Researcher: The target is a head-to-tail stopper from an unclassified Caudoviricetes phage, possibly just one domain: MLTSTTTRERIELVPGVPQLDSYGEPTTSHIFDPSRASRITRAKLARPSSSLREVEGFTLADNEAVLIVLRRFRPEGPYRIRADGVIWEPVSDPIVRQSLASGILTAVKLQTTPARPA

The starting design is a 92-residue minibinder: NILIAKLYKAMDKLFNNDSDDEEYFDRLVEEILKVAEEALKHIDSKKYLKDLKFYAMAASVVTSDPEYTKKIQKILKKINKKLAEVEEEESQ

Here is the predicted structure of the unmutated complex.
């Protein structure tokens, strides 16, 4: 039986970098290179099977999740989230919640599309 | 209210912690769970119930322990039930 004390989830921010054309000019396309990923601490990925999915009022399909970060989280520009061996695309603006005291929490709905046969 | 003050103190430690010390966070989560269960007996305010829900979610983020996760899930269910009761009373 595995216990939760073995590891925390590893959740990473993969920033987008503008793709260049053959002339070295930036395009509107972005590359999401995992080698540029950085860890997001105090974060959890809430899946459809998680009781946390209900807290932000999200109804989640199997290809959806909610990223919850215990701080203000607003990446500049396009990005992806790498977690659970999967690349997730943000599909909502960050929703920032504040406690009556000093707590800050951000929720972002994420989506991934499984490969489909042609 | 002494219970609410205890809860906010524990939550302040959680949000201002600069380490990944799992044992420390598990102690905070245990403290939060004790106080939250007792506070639920006395909180009837929609505002404070939503705030308690916020704290339960935050506790769930920092713990991977399955027993704490189950306890947090039970508290969230109680909070949502109480919120539904409060909202029904507001419609009278």
């Amino acid at each position: 039986m595995l216990t939760s004390t073995t590891t925390r989830e590893r959740i990473e921010l993969v920033p987008g970098v503008p793709q260049l054309d053959s002339y070295g000019e930036p395009t509107t396309s972005h590359i999401f290179d995992p080698s540029r990923a950085s860890r997001i601490t105090r974060a959890k990925l809430a899946r459809p099977s998680s009781s946390l999915r209900e807290v932000e009022g999200f109804t989640l399909a199997d290809n959806e999740a909610v990223l919850i970060v215990l701080r203000r989280f607003r990446p500049e520009g396009p990005y992806r989230i790498r977690a659970d061996g999967v690349i997730w695309e943000p599909v909502s603006d960050p929703i920032v919640r504040q406690s009556l005291a000093s707590g800050i929490l951000t929720a972002v709905k994420l989506q991934t599309t499984p490969a489909r046969p042609a | 209210n002494i219970l609410i003050a205890k809860l906010y103190k524990a939550m302040d430690k959680l949000f201002n912690n600069d380490s990944d010390d799992e044992e420390y966070f598990d102690r905070l989560v245990e403290e939060i769970l004790k106080v939250a269960e007792e506070a639920l007996k006395h909180i009837d305010s929609k505002k404070y119930l939503k705030d308690l829900k916020f704290y339960a979610m935050a506790a769930s983020v920092v713990t991977s322990d399955p027993e704490y996760t189950k306890k947090i899930q039970k508290i969230l269910k109680k909070i949502n039930k109480k919120l539904a009761e409060v909202e029904e009373e507001e419609s009278q």

Where do they meet?

Modeller: The binder's third helix lies against target strands carrying Lys44, Ile68 and Leu105, with loop residues Arg42, Leu70 and Leu100 and the helical Val55 around the site. All structures and binding effects here come from computation, not measurement. Each round edits the best binder so far, the parent, and is compared with it.

Researcher: The first round puts proline in place of Lys53 and arginine in place of Val61. What do the original residues touch?

Modeller: Both belong to the third helix. Lys53 rests on the target's Val55, while Val61 nestles among its Arg42, Ala43, Lys44, Ile68 and Leu70. The pair is predicted to be strongly deleterious, leaving no reliable binding pose. Proline could break the helix, and arginine could crowd a partly hydrophobic pocket.

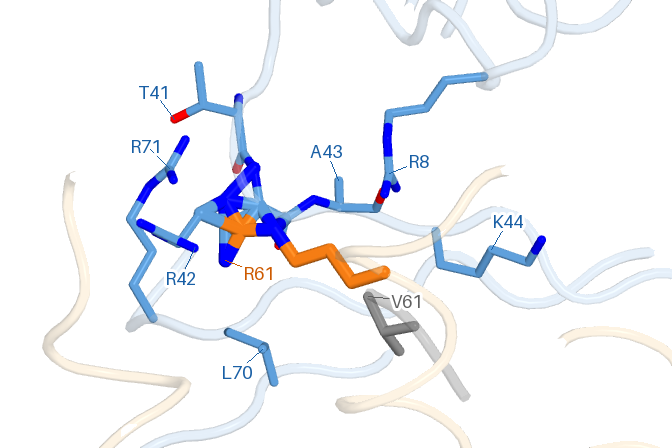
Arginine in place of Val61 near target Arg42, Lys44 and Leu70, with the old side chain gray, the new orange and target residues blue. Here and below, any dashes link polar atoms that lie close in one sampled model; the discussion ignores those that don't recur across predictions.

Researcher: What about glutamate in place of Asp12 and tyrosine in place of Ser60?

Modeller: Asp12, in the first helix, grazes the target's Ser102. Ser60 touches target Leu52 and forms a backbone hydrogen bond with Lys44. These edits are predicted to be beneficial and give the new parent. Glu12 has no stable contact, but Tyr60 keeps the bond and lies against target Lys44 and Ala46. The ring's added surface may help, though neither edit is tested alone.

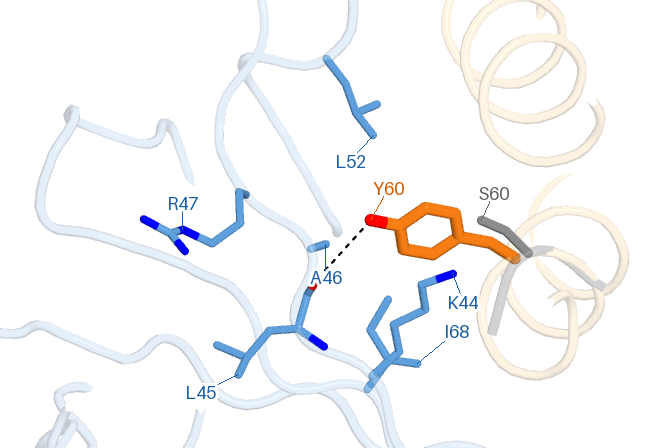
Tyrosine in place of Ser60, beside target Lys44, Ala46 and Leu52.

Researcher: And glutamate in place of Val61, by itself?

Modeller: Losing valine's fit against target Ala43, Ile68 and Leu70 is predicted to be severely deleterious. No convincing complex forms, probably because burying a charge among those nonpolar groups is costly.

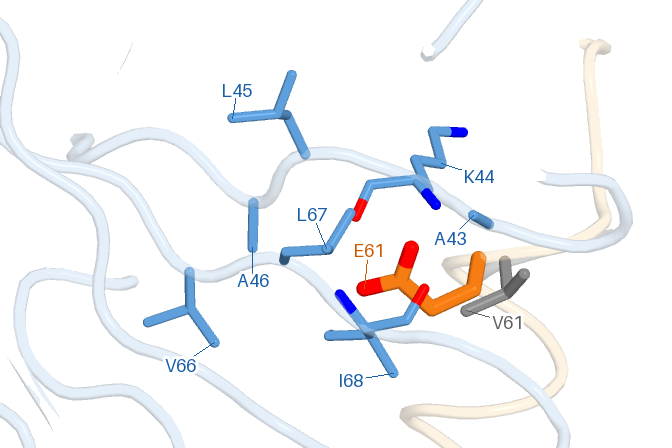
Glutamate in place of Val61, overlaid on the parent's pose near target Ala43, Lys44 and Ile68.

Researcher: Next, alanine in place of Tyr60 and lysine in place of Thr63?

Modeller: Tyr60 covers target Lys44 and Ala46, and both it and the loop residue Thr63 make backbone hydrogen bonds with Lys44. The combination is predicted to be highly deleterious, with no dependable pose. Removing the ring could matter, as could bringing another positive charge near that lysine.

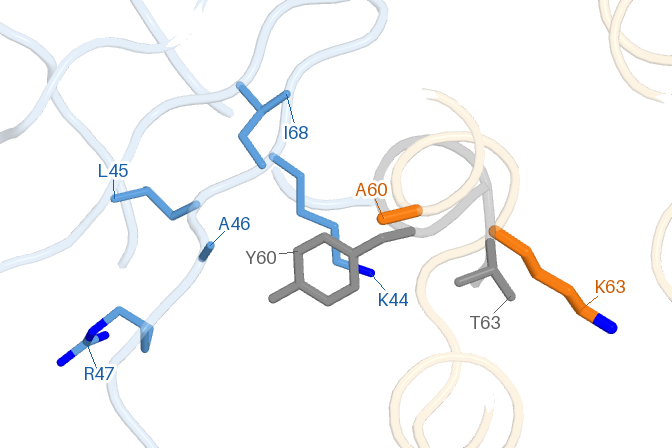
Alanine in place of Tyr60 and lysine in place of Thr63, overlaid on the parent's pose near target Lys44 and Ala46.

Researcher: How about arginine in place of Lys47 and isoleucine in place of Asp51?

Modeller: Both originals touch the target's Leu100 from the third helix, and Asp51 hydrogen-bonds to its backbone. The swap is predicted to be neutral, so the parent stays. Neither replacement holds a contact, and the binder's Tyr48 leaves Leu100 too, suggesting that this edge contributes little.

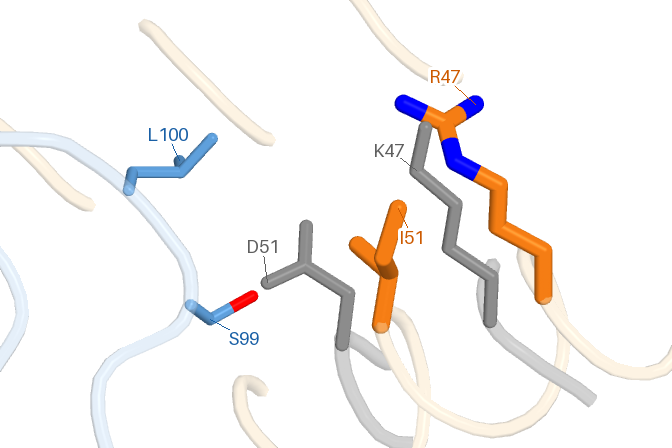
Arginine in place of Lys47 and isoleucine in place of Asp51, by target Ser99 and Leu100.

Researcher: Suppose glutamate in place of Val61 comes with glycine in place of Gln73?

Modeller: Val61 occupies its pocket, while Gln73, in the fourth helix, only brushes target Ser51 and Leu52. This is predicted to be strongly deleterious. No trustworthy pose emerges, which the glutamate alone is enough to explain.

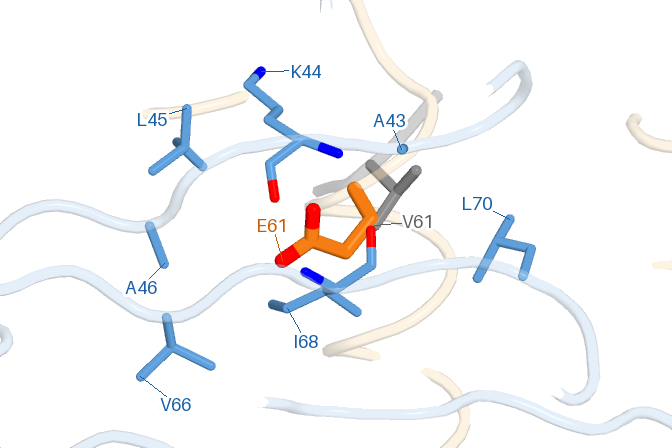
Glutamate in place of Val61, overlaid on the parent's pose near target Lys44, Ile68 and Leu70.

Researcher: What does leucine in place of Ala58 do?

Modeller: Ala58 sits in the third helix against the target's Leu70. The edit is predicted to be sharply deleterious, and the binder has no clear docking position. There seems to be room for little more than a methyl group.

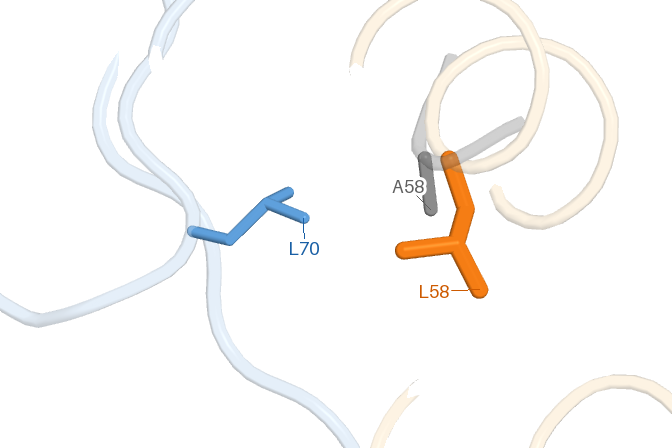
Leucine in place of Ala58, next to target Leu70.

Researcher: And aspartate in place of Glu23 with glutamine in place of Ala58?

Modeller: Glu23, in the second helix, has no lasting target contact, whereas Ala58 meets Leu70. Together the edits are predicted to be very deleterious, again without a reliable pose. Glutamine is the likelier cause, since it shares leucine's extra bulk.

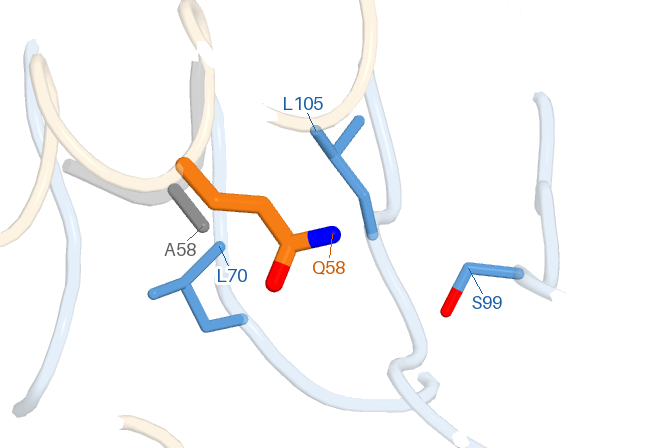
Glutamine in place of Ala58, near target Leu70, Ser99 and Leu105.

Researcher: What of proline in place of Lys41 and phenylalanine in place of Gln73?

Modeller: Lys41, in the second helix, makes no steady contact, and Gln73 skims target Ser51 and Leu52. The pair is predicted to be beneficial and is carried forward. Pro41 stays off the target, while Phe73 settles against its Ser51 and Val55. The binder's Asp20, Tyr55 and Val62 also gain polar links to target Arg39, Ser99 and Arg8, respectively. Covering the nonpolar Val55 with a ring plausibly helps, but proline may contribute too.

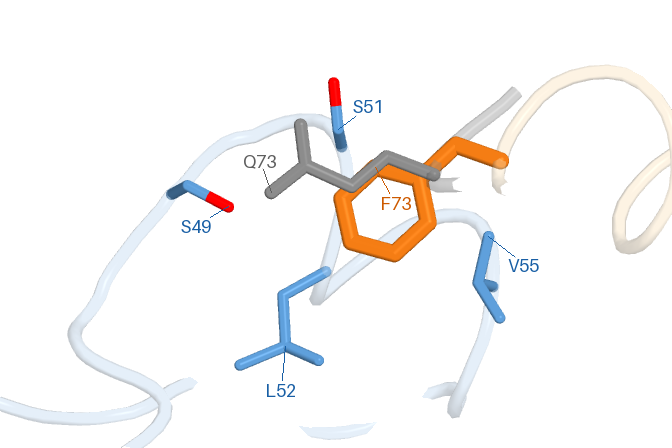
Phenylalanine in place of Gln73, beside target Ser51, Leu52 and Val55.

Researcher: Then histidine in place of Glu22?

Modeller: From the second helix, Glu22 leans on the target's Arg8 and hydrogen-bonds to its backbone. Histidine is predicted to be neutral and is not kept. It retains the packing without the bond, so that bond appears dispensable.

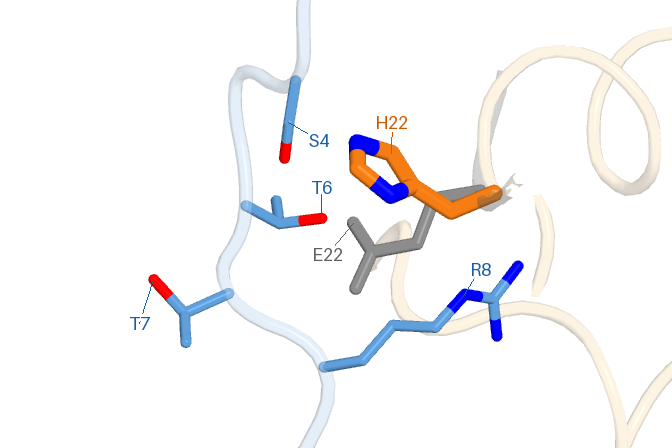
Histidine in place of Glu22, near target Thr6, Thr7 and Arg8.

Researcher: What about glutamate in place of Asp26?

Modeller: Asp26, also in the second helix, has no consistent target contact. The edit is predicted to be beneficial, making this the parent. Glu26 is no more engaged, although the binder's Glu12 now reaches target Ala101 and its Phe15 reaches Ile104. Glutamate generally suits helices better than aspartate, but the contacts offer no direct explanation.

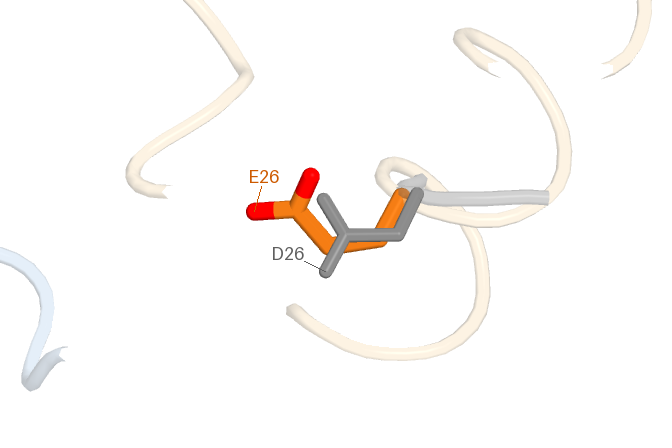
Glutamate in place of Asp26, with no target residue close enough to draw.

Researcher: And leucine in place of Phe15 with arginine in place of Lys53?

Modeller: Phe15, in the first helix, covers target Leu70, Gly103 and Ile104, while Lys53 now just grazes Val55 and Glu56. The result is predicted to be deleterious. Leu15 scarcely reaches the target and Arg53 has no stable contact. Leucine may be too small to replace the ring.

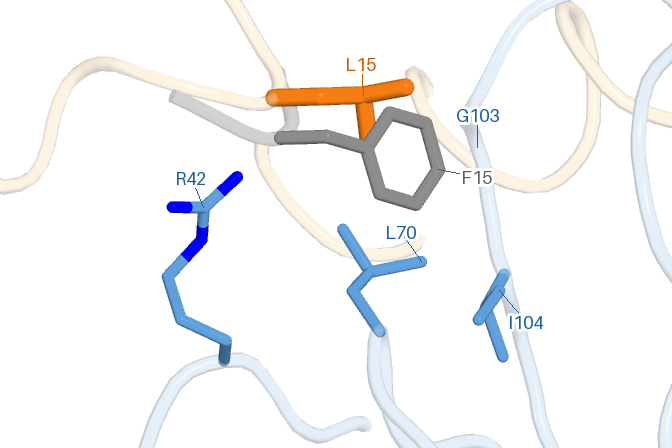
Leucine in place of Phe15, near target Arg42, Leu70, Gly103 and Ile104.

Researcher: How do tyrosine in place of Asn16 and leucine in place of Met57 fare?

Modeller: Asn16, in the first helix, holds no target contact, and Met57, in the third, rests on target Glu56. They are predicted to be neutral, leaving the parent unchanged. Tyr16 finds no partner, while Leu57 shifts onto target Ile68 and Leu105, apparently an even trade between hydrophobic side chains.

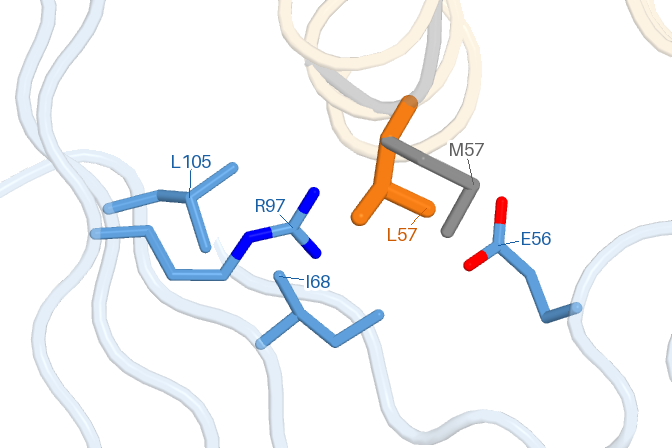
Leucine in place of Met57, among target Glu56, Ile68 and Leu105.

Researcher: What about tyrosine in place of Phe54 and isoleucine in place of Pro66?

Modeller: Phe54, in the third helix, fits between the target's Arg97 to Ser99 and Gly103 to Leu105. Pro66, in the fourth, brushes target Thr6. This round is predicted to be strongly deleterious. Tyr54 hydrogen-bonds to the Gly103 backbone but keeps only its packing on Ser99 and Leu105, and Ile66 loses contact. The hydroxyl may displace the ring, although losing proline could also matter.

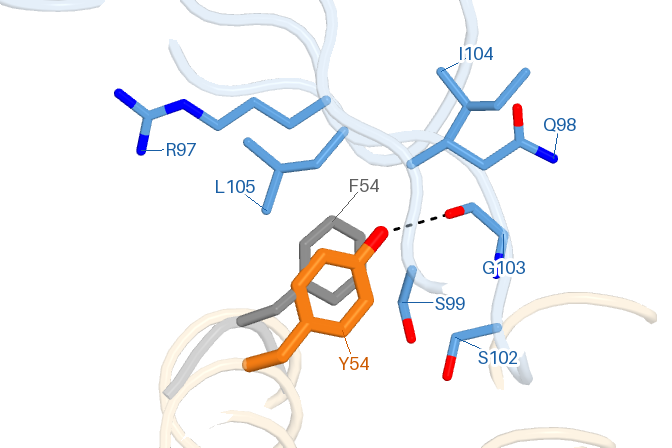
Tyrosine in place of Phe54, among target Arg97, Ser99, Gly103 and Leu105.

Researcher: And tyrosine in place of Asn16 alone?

Modeller: Asn16 has no regular partner on the target, and replacing it is predicted to be neutral, so the parent stands. Tyrosine finds none either, suggesting that this side chain lies outside the interface.

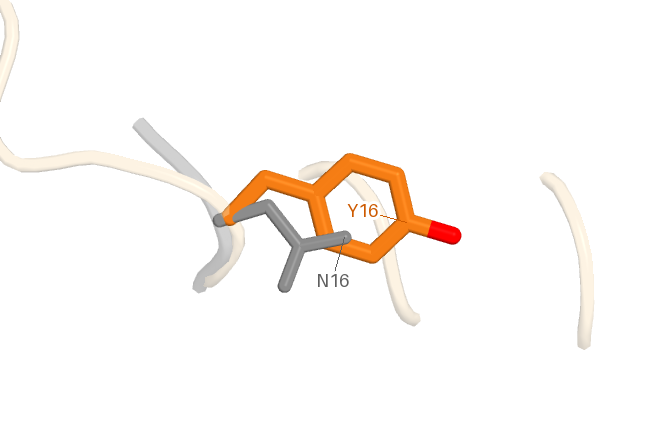
Tyrosine in place of Asn16, with no target residue near enough to show.

Researcher: Next, leucine in place of Phe15 and leucine in place of Pro66?

Modeller: Phe15 spans target Leu70, Gly103 and Ile104, and Pro66 lightly touches Thr6. The pairing is predicted to be deleterious. Leu15 makes a backbone hydrogen bond with target Arg42 but packs only against Leu70. Leu66 meets target Thr6 and bonds backbone to backbone with Ser4, seemingly too little to compensate.

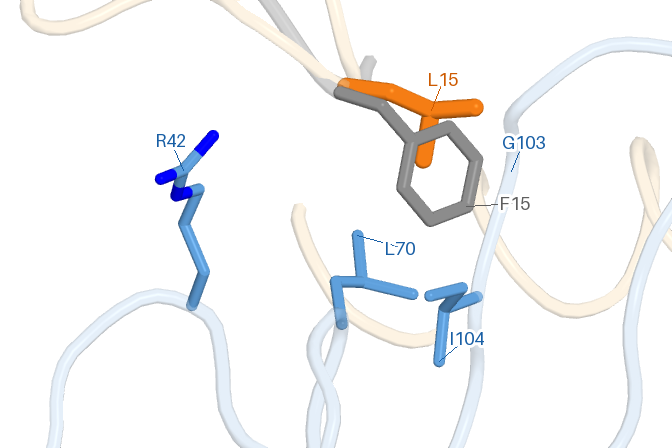
Leucine in place of Phe15, beside target Arg42, Leu70, Gly103 and Ile104.

Researcher: What if leucine in place of Phe15 accompanies arginine in place of Val61?

Modeller: Both originals press on the target's Leu70, and Val61 also meets its Ala43, Lys44 and Ile68, with a backbone hydrogen bond to Arg8. These edits are predicted to be severely deleterious, with no credible pose. Arginine is the main suspect, since the other Leu15 designs still dock and every charged replacement for Val61 comes with a lost pose.

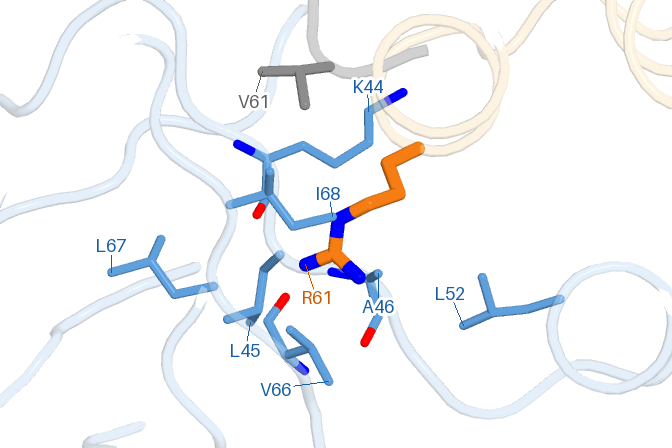
Arginine in place of Val61, overlaid on the parent's pose near target Lys44, Leu52 and Ile68.

Researcher: And leucine in place of Phe15 with valine in place of Pro66?

Modeller: Here too, Phe15 covers the target's Leu70 patch and Pro66 skims its Thr6. The outcome is predicted to be deleterious. Val66 likewise skims Thr6, while Leu15 makes only a backbone hydrogen bond with target Arg42. Leu15 is never tested alone, but declines with different partners point to the missing ring.

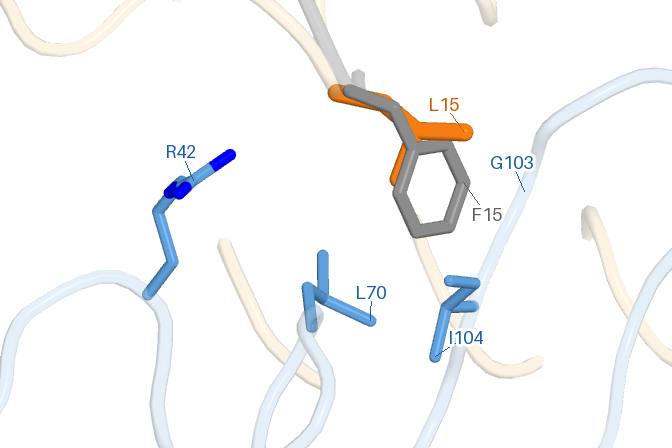
Leucine in place of Phe15, shown with target Arg42, Leu70, Gly103 and Ile104.

Researcher: Which design comes out best overall?

Modeller: The parent carrying Glu12, Glu26, Pro41, Tyr60 and Phe73, which has a confidently modelled interface and is predicted to be far better than the start: NILIAKLYKAMEKLFNNDSDDEEYFERLVEEILKVAEEALPHIDSKKYLKDLKFYAMAAYVVTSDPEYTKKIFKILKKINKKLAEVEEEESQ

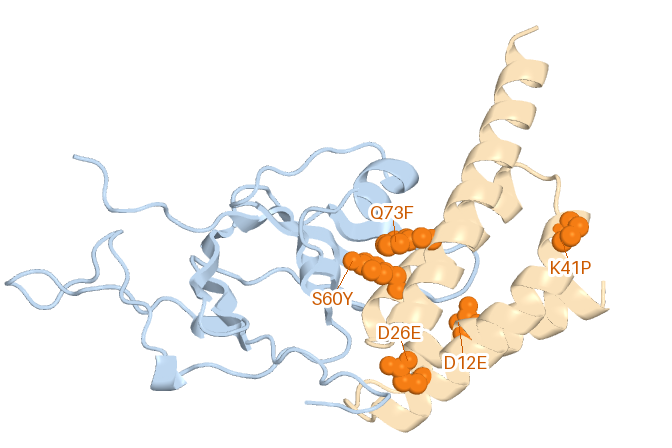
The final complex, with the target pale blue, the binder pale orange and side chains that differ from the start as orange spheres.

Researcher: So what does this target want from a binder?

Modeller: The predictions favor a close-fitting hydrophobic core: a compact, uncharged Val61 against target Ala43, Ile68 and Leu70, a tiny Ala58 facing Leu70, and probably phenylalanine at binder positions 15 and 54, by target Gly103 and Ile104. Aromatic rings at binder positions 60 and 73, covering target Lys44 and Val55, accompany improvements, though always alongside another edit. Binder positions 16, 22, 47, 51 and 57 tolerate the substitutions tried. The predictions argue against charge at 61 and bulk at 58 and, less certainly, against a smaller side chain at 15 or an added hydroxyl at 54.